# Side-chain edits in a minibinder against glutathione S-transferase GST-6.0

A leucine that offers a binder both its nonpolar side chain and its polar backbone marks this site on the bacterial glutathione S-transferase GST-6.0. The binder considered here is a 71-residue miniprotein. All structures are computed, and each change in binding is judged from a predicted interface rather than measured at the bench.

Target sequence: MLKLHFAPNSRAQRSLWLLEELGLPYELNRMDFHPKDLKSDDHKARHPLGRIPVLDDGDISIFESGAIAEYILERHKNGGLKPAVDDPIYPEYLQWFHYCEGMVMPPVNTIVVHTLLLPPERQDETVRGQAQRLLTRALAPVNDAMEGREYILGDFSVVDTMLGHAIYMSNRLGCVTDEMTNLKAYVERLETRPAFQKAMSA

Starting binder sequence: SKYPYKELKSIKDAKDLLKAFVSERGFQVPIDDEVGKYMYEKYKEIKSKGLSVKEAVLELLAYFIDEYLIV

Predicted complex (target, then binder):
Amino acid sequence: MLKLHFAPNSRAQRSLWLLEELGLPYELNRMDFHPKDLKSDDHKARHPLGRIPVLDDGDISIFESGAIAEYILERHKNGGLKPAVDDPIYPEYLQWFHYCEGMVMPPVNTIVVHTLLLPPERQDETVRGQAQRLLTRALAPVNDAMEGREYILGDFSVVDTMLGHAIYMSNRLGCVTDEMTNLKAYVERLETRPAFQKAMSA
Amino acid sequence: SKYPYKELKSIKDAKDLLKAFVSERGFQVPIDDEVGKYMYEKYKEIKSKGLSVKEAVLELLAYFIDEYLIV
């Protein structure tokens, strides 16, 4: 039985979204109901920093939303929702899959810290502004790559559950600009998917 | 009115601070005795570094964010 350790408004939404897109059975552990459990000995055995998402598959616990996504696809879906290794699009898949946490999420994290989390005395307008500029610059190539495409690789794929979620968060932060018309339309398309709706509203 | 940045002298003081902090930001994070105890111990550690009361409280809040809000 798959069990997802989850909280709303987090990277755990990516894992929940993927499970729903695949129609896989799972149990959901709502860590937001009892946040003390994040730092319990049991959860620190699953994740060294006491964070989420974490996926349990029997006695296996795995963290990192990207690793969880690959694990689910290879162990439970024969690599569905991703290109085969010899598919001509496979290098682009690798590129955008890793672009999520490598290029988009670092400035997203900085903006969130300096807008929503820190007390005003600790917020830094220069740091926040630089992060906003970096995020806008990181999103522009994705907007260009989306020209003529419904989803990031063309057809819906696991990259959408990763980078698409990051773009959704970026849009909620006001960092998908009006000039990024492909990304604006893309976020609206993601919002029409039942699995997305369930994962973002959990 | 604002919650003042004052010396934390007990687990209750730590809980009161954290409850006010999460409420001001619209978070629904329950602050129980175990979270309060953990954070009070961290306050004492932070304060021992010679920081002013205000600076120690702000450092404690940054630590709380890292431990409980950044998931």

That leucine is target Leu117, which forms a nonpolar patch with Leu118 and Pro119, followed closely by the charged Glu121 and Arg122. The starting binder also reaches target Pro35, Lys36, Lys39 and Ile52. Each mutant is made from, and compared with, the best design so far, called the incumbent.

## F21V and E55D

The mutant carrying F21V and E55D scores below the starting design. In the binder's first helix, Phe21 rests against target Pro119, while Glu55 in its third helix only grazes target Arg122. The mutant cannot be placed reliably on the target. Valine may be too short to replace the ring against the proline, although the effects of the two edits cannot be separated.

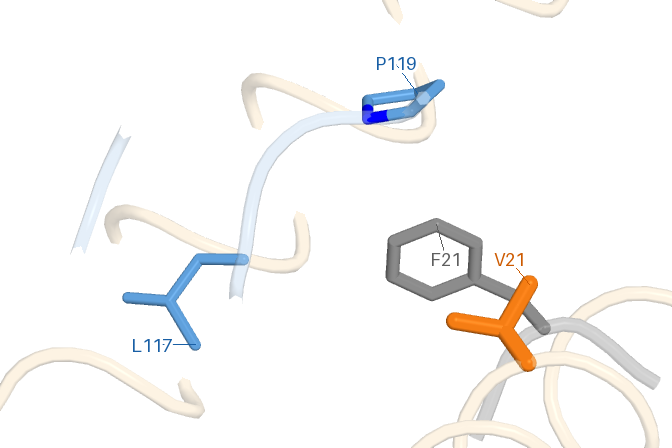
Close-up of F21V, with the old side chain in gray, the new one in orange, and target Leu117 and Pro119 in blue. Each close-up shows one of several predicted models, with close polar atoms joined by dashes; the text goes by what most predictions agree on, which may be fewer bonds.

## E67S

E67S is expected to reduce affinity. Binder Glu67, late in the third helix, lies against target Lys39, forming a salt bridge through its side chain and a hydrogen bond through its backbone. No dependable pose emerges with serine, which lacks both the charge and the reach of glutamate, so the missing ion pair is a plausible cause.

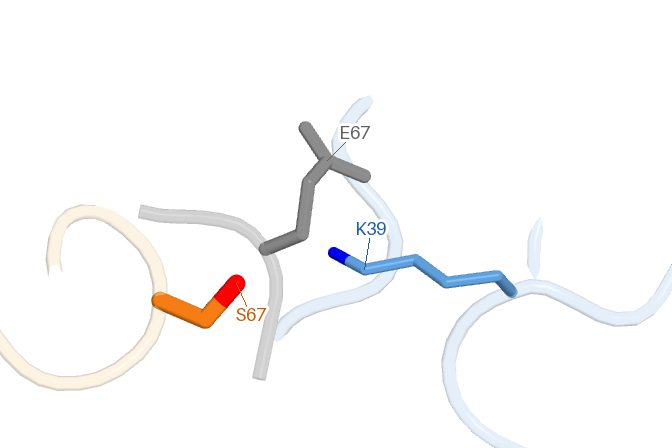
E67S laid onto the pose of the earlier design, with target Lys39.

## R25Q and F27Y

Together, R25Q and F27Y score below the incumbent. Binder Arg25, in the first helix, hydrogen-bonds to the backbone of target Leu117, and Phe27 in the following loop leans on the same leucine. Glutamine shortens and neutralizes the donor, while tyrosine adds a hydroxyl near a nonpolar surface. Either could be responsible, and the mutant's pose is too uncertain to say more.

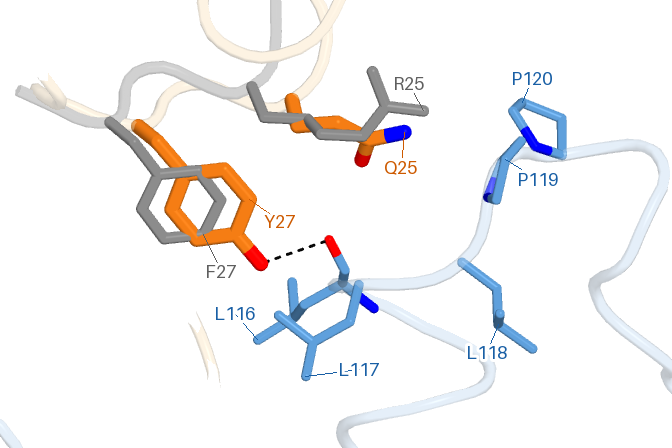
R25Q and F27Y beside the target segment from Leu116 to Pro120.

## I65R

Predicted affinity falls with I65R. From the third helix, binder Ile65 sits against target Leu117 and Leu118, whereas the arginine mutant has no well-defined binding mode. A long, charged side chain is probably a poor match for leucines, which offer nothing to replace the water it must shed.

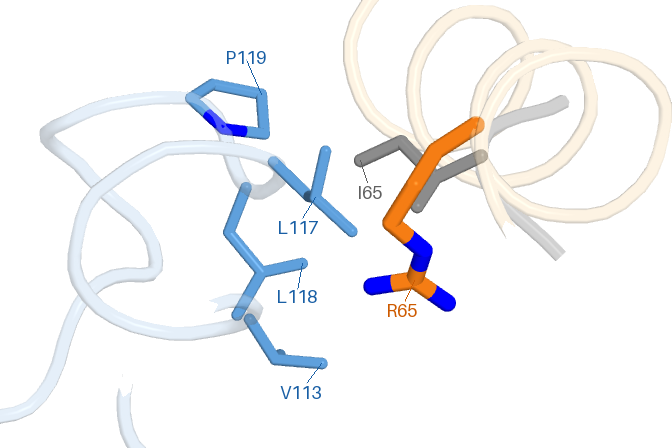
I65R with target Val113, Leu117, Leu118 and Pro119.

## E59Q

The E59Q mutant scores below the incumbent. Binder Glu59, in the third helix, forms a salt bridge with target Arg122, and with glutamine in its place the arrangement of the complex is unresolved. Because glutamine keeps nearly the same size and shape, the result points to the negative charge as the useful property.

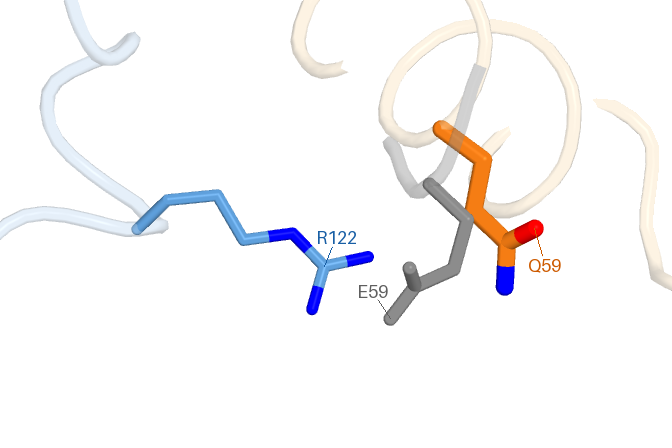
E59Q shown with target Arg122.

## E59H

At the same position, E59H is expected to reduce affinity. Histidine is mostly uncharged at neutral pH and cannot reproduce the salt bridge to target Arg122, and this mutant also lacks a trustworthy pose. With an amide and a ring both falling short, binder position 59 appears to prefer an acid.

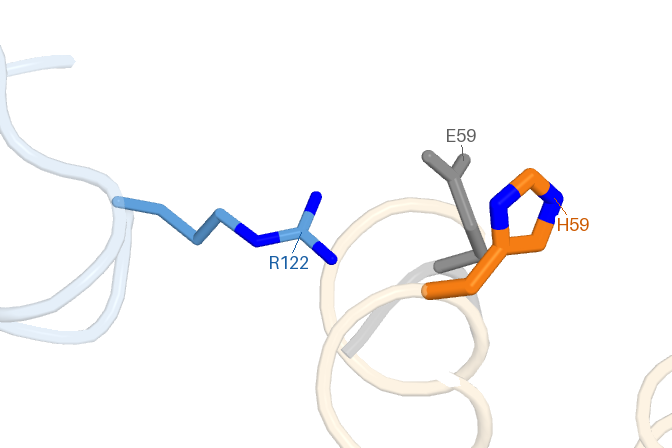
E59H shown with target Arg122.

## R25I

With R25I, the design scores below the incumbent. Isoleucine has no side-chain donor to continue the hydrogen bond from binder Arg25 to the backbone of target Leu117. The mutant's own contacts cannot be read with confidence, but leaving that backbone without a partner is a reasonable explanation.

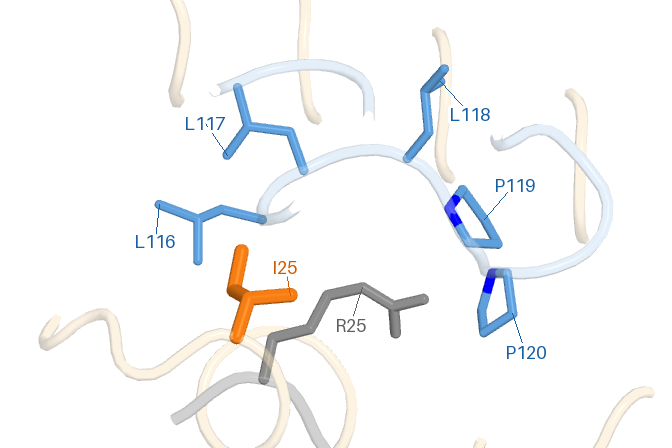
R25I alongside target Leu116, Leu117, Leu118, Pro119 and Pro120.

## I70F and V71R

Combining I70F and V71R is expected to reduce affinity, so the starting design remains the incumbent. In the binder's terminal loop, Ile70 touches target Leu117, while Val71 lies against target Ile52 and shares a backbone-to-backbone hydrogen bond with it. The mutant settles into no clear position. Both replacements are bulkier and one is charged, so either might keep the tail from lying close to the target.

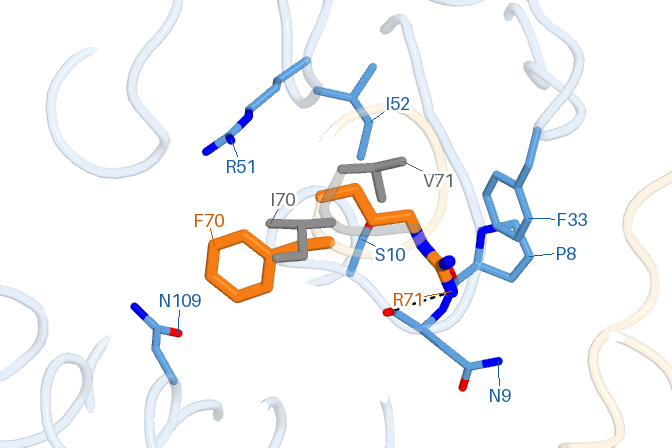
I70F and V71R among target residues including Ser10, Phe33, Arg51 and Ile52.

## A62V

A62V scores far above the starting design, and this mutant becomes the incumbent. Binder Ala62, in the third helix, scarcely reaches target Arg122, whereas valine packs against it. Binder Leu58 also gains contact with target Glu121, although binder Glu67 loses its packing against target Lys39. The added methyl groups probably fill a gap beside the arginine, whose long side chain offers a packing surface as well as a charge.

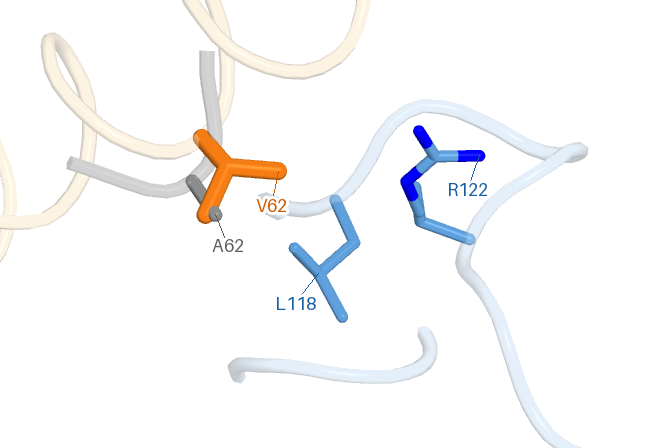
A62V with target Leu118 and Arg122.

## E55D and L69K

The pair E55D and L69K scores below the new incumbent. In that incumbent's third helix, Glu55 forms a salt bridge with target Arg122, and aspartate preserves it. Binder Leu69, however, rests on target Leu117, and lysine finds no lasting contact.

The binder also shifts. Its Leu61, Val62 and Glu67 gain packing against target Pro119, Leu118 and Lys39, respectively, but its Ile65 leaves target Leu118, and its Val71 loses both packing and backbone pairing with target Ile52. The contacts make L69K the likelier cause, though neither edit is tested alone.

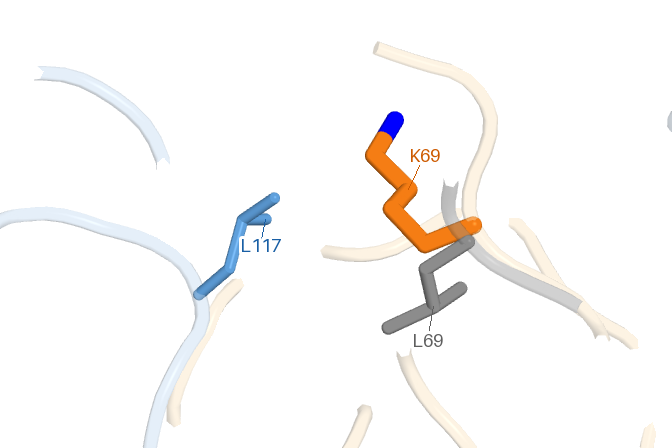
L69K shown with target Leu117.

## F21S and I65H

F21S with I65H is expected to reduce affinity greatly. In the incumbent, Phe21 covers target Pro119 and Ile65 covers target Leu117 and Leu118, but no credible pose is found for the mutant. Serine removes most of one side chain and histidine makes the other more polar, which together may deprive the patch of much of its hydrophobic cover.

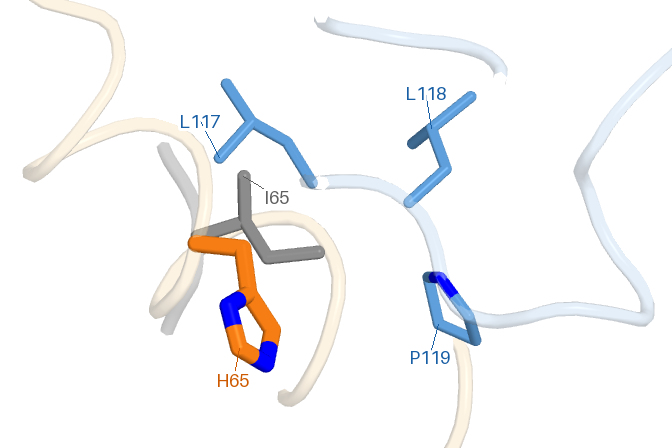
I65H with target Leu117, Leu118 and Pro119.

## V35Q and V62Y

The mutant with V35Q and V62Y scores far below the incumbent. Binder Val35, in the second helix, only brushes target Lys36, while binder Val62 fits against target Arg122. After the edits, the binder's placement is uncertain. Tyrosine may overfill a space that suits valine, although a cost from the polar glutamine cannot be excluded.

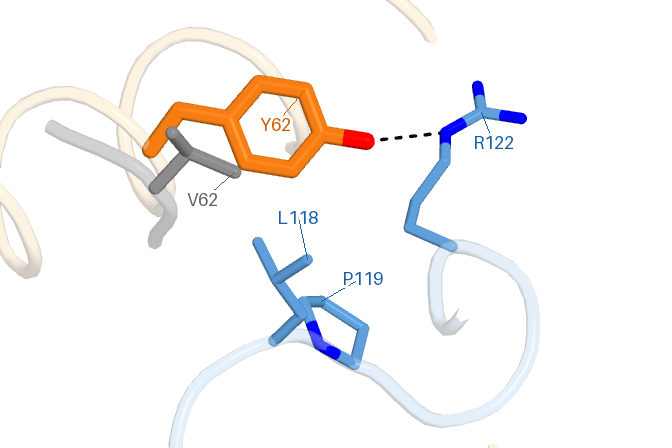
V62Y with target Leu118, Pro119 and Arg122.

## F27Q

F27Q scores about level with the incumbent and is not carried forward. The ring of binder Phe27 lies against target Leu117, whereas glutamine makes only a glancing contact. This loop position therefore seems to contribute little, perhaps because other binder residues still surround the leucine. A contact seen in a model is not necessarily one on which the interface depends.

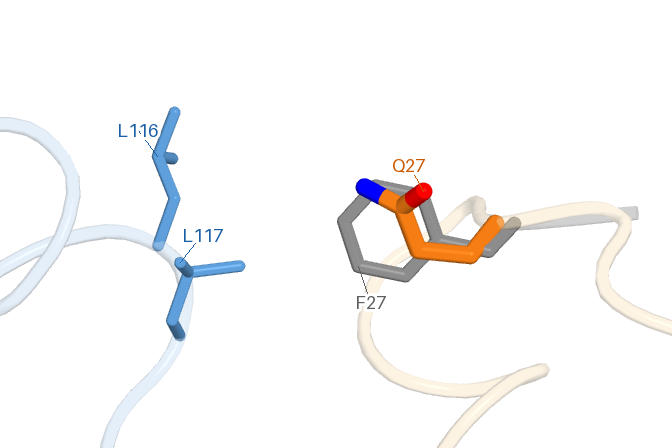
F27Q beside target Leu116 and Leu117.

## V35F and Y38I

Introducing V35F and Y38I is expected to enhance affinity greatly, and both edits join A62V in the incumbent. Before the edits, Val35 in the binder's second helix hardly meets target Lys36, and nearby Tyr38 has no consistent target contact. Afterwards, binder Phe35 lies against target His34 and Pro35, and binder Ile38 also reaches that proline.

The binder's preceding loop changes partners as well. Its Val29 and Pro30 leave target Pro35, the former for target Phe33 and the latter for target Asp32 and His34. Histidine and proline rings are good partners for aromatic and aliphatic side chains, so broader packing probably explains the gain. The credit belongs to the pair, since neither edit is isolated.

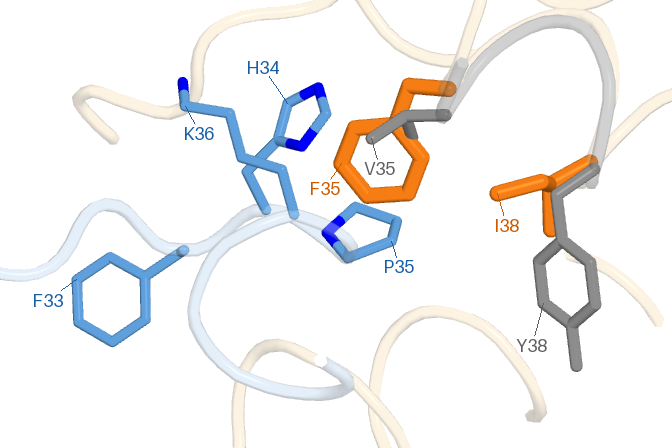
V35F and Y38I with target Phe33, His34, Pro35 and Lys36.

## E55W

The E55W mutant scores below the incumbent. Tryptophan packs against target Arg122 but gives up the salt bridge made by binder Glu55, and binder Leu58 loses its own contact with that arginine. Although aromatic rings often pair well with arginine, here the ring apparently does not repay the lost charge and neighboring packing.

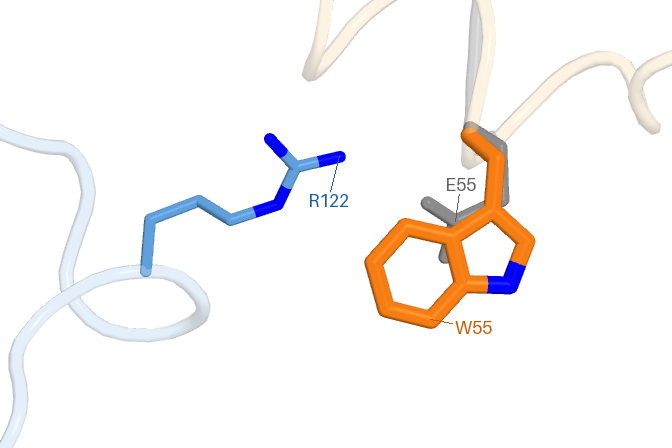
E55W shown with target Arg122.

## F21Y and I65V

With F21Y and I65V, the design scores above the incumbent and replaces it. Binder Tyr21 keeps the ring contact with target Pro119 and adds a hydrogen bond to the backbone of target Leu117, while binder Arg25 loses its bond to that backbone. Binder Val65, like the isoleucine before it, touches target Leu117 and Leu118. Binder Leu61, Val62 and Leu69 gain packing against target Pro119, Leu118 and Leu117, respectively.

Tyrosine may help by combining packing and hydrogen bonding in one side chain, and the smaller valine may let the third helix settle closer. Their separate contributions are unknown.

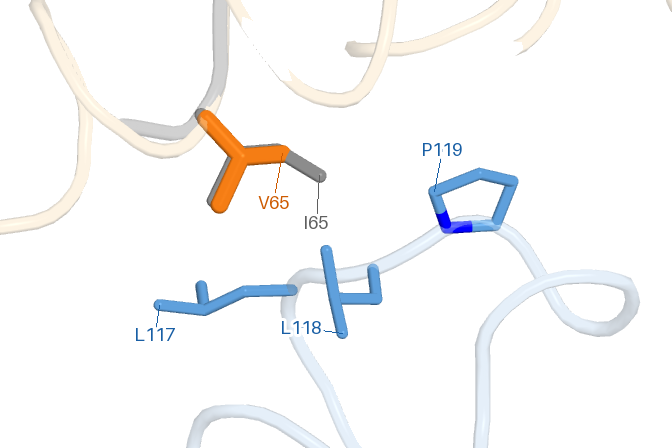
I65V with target Leu117, Leu118 and Pro119.

## F21Y, V35F, Y38I, A62V and I65V together

The best design of the series carries F21Y, V35F, Y38I, A62V and I65V. It scores far above the starting design, and its interface is predicted with confidence.

Final binder sequence: SKYPYKELKSIKDAKDLLKAYVSERGFQVPIDDEFGKIMYEKYKEIKSKGLSVKEAVLELLVYFVDEYLIV

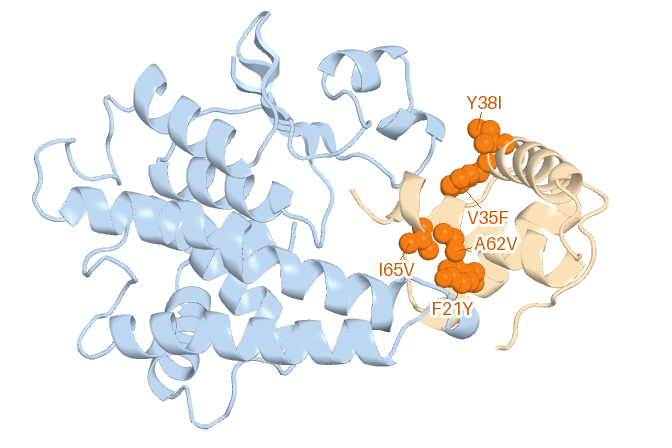
The whole final complex, with the target in pale blue, the binder in pale orange, and side chains that differ from the start as orange spheres.

Over target Leu117, Leu118 and Pro119, the predictions favor close nonpolar cover, with an aromatic ring at binder position 21 and aliphatic side chains at 65 and 69. They also favor a hydrogen-bond donor for the Leu117 backbone, supplied first by binder Arg25 and finally by Tyr21. Binder position 27 is more permissive and tolerates glutamine.

Around target Arg122, the preferred arrangement is a compact valine at binder position 62, with acids at 55 and 59. Target His34 and Pro35 are best served by phenylalanine at binder position 35 together with isoleucine at 38. The favored designs also keep binder Glu67 opposite target Lys39, and an aliphatic tail whose backbone pairs with target Ile52.

The predictions argue against removing the acids at binder positions 55, 59 and 67, and against a positive charge at 65. On the less direct evidence of paired edits, they also disfavor a small residue at 21, lysine at 69, and bulky replacements at 62 or in the tail.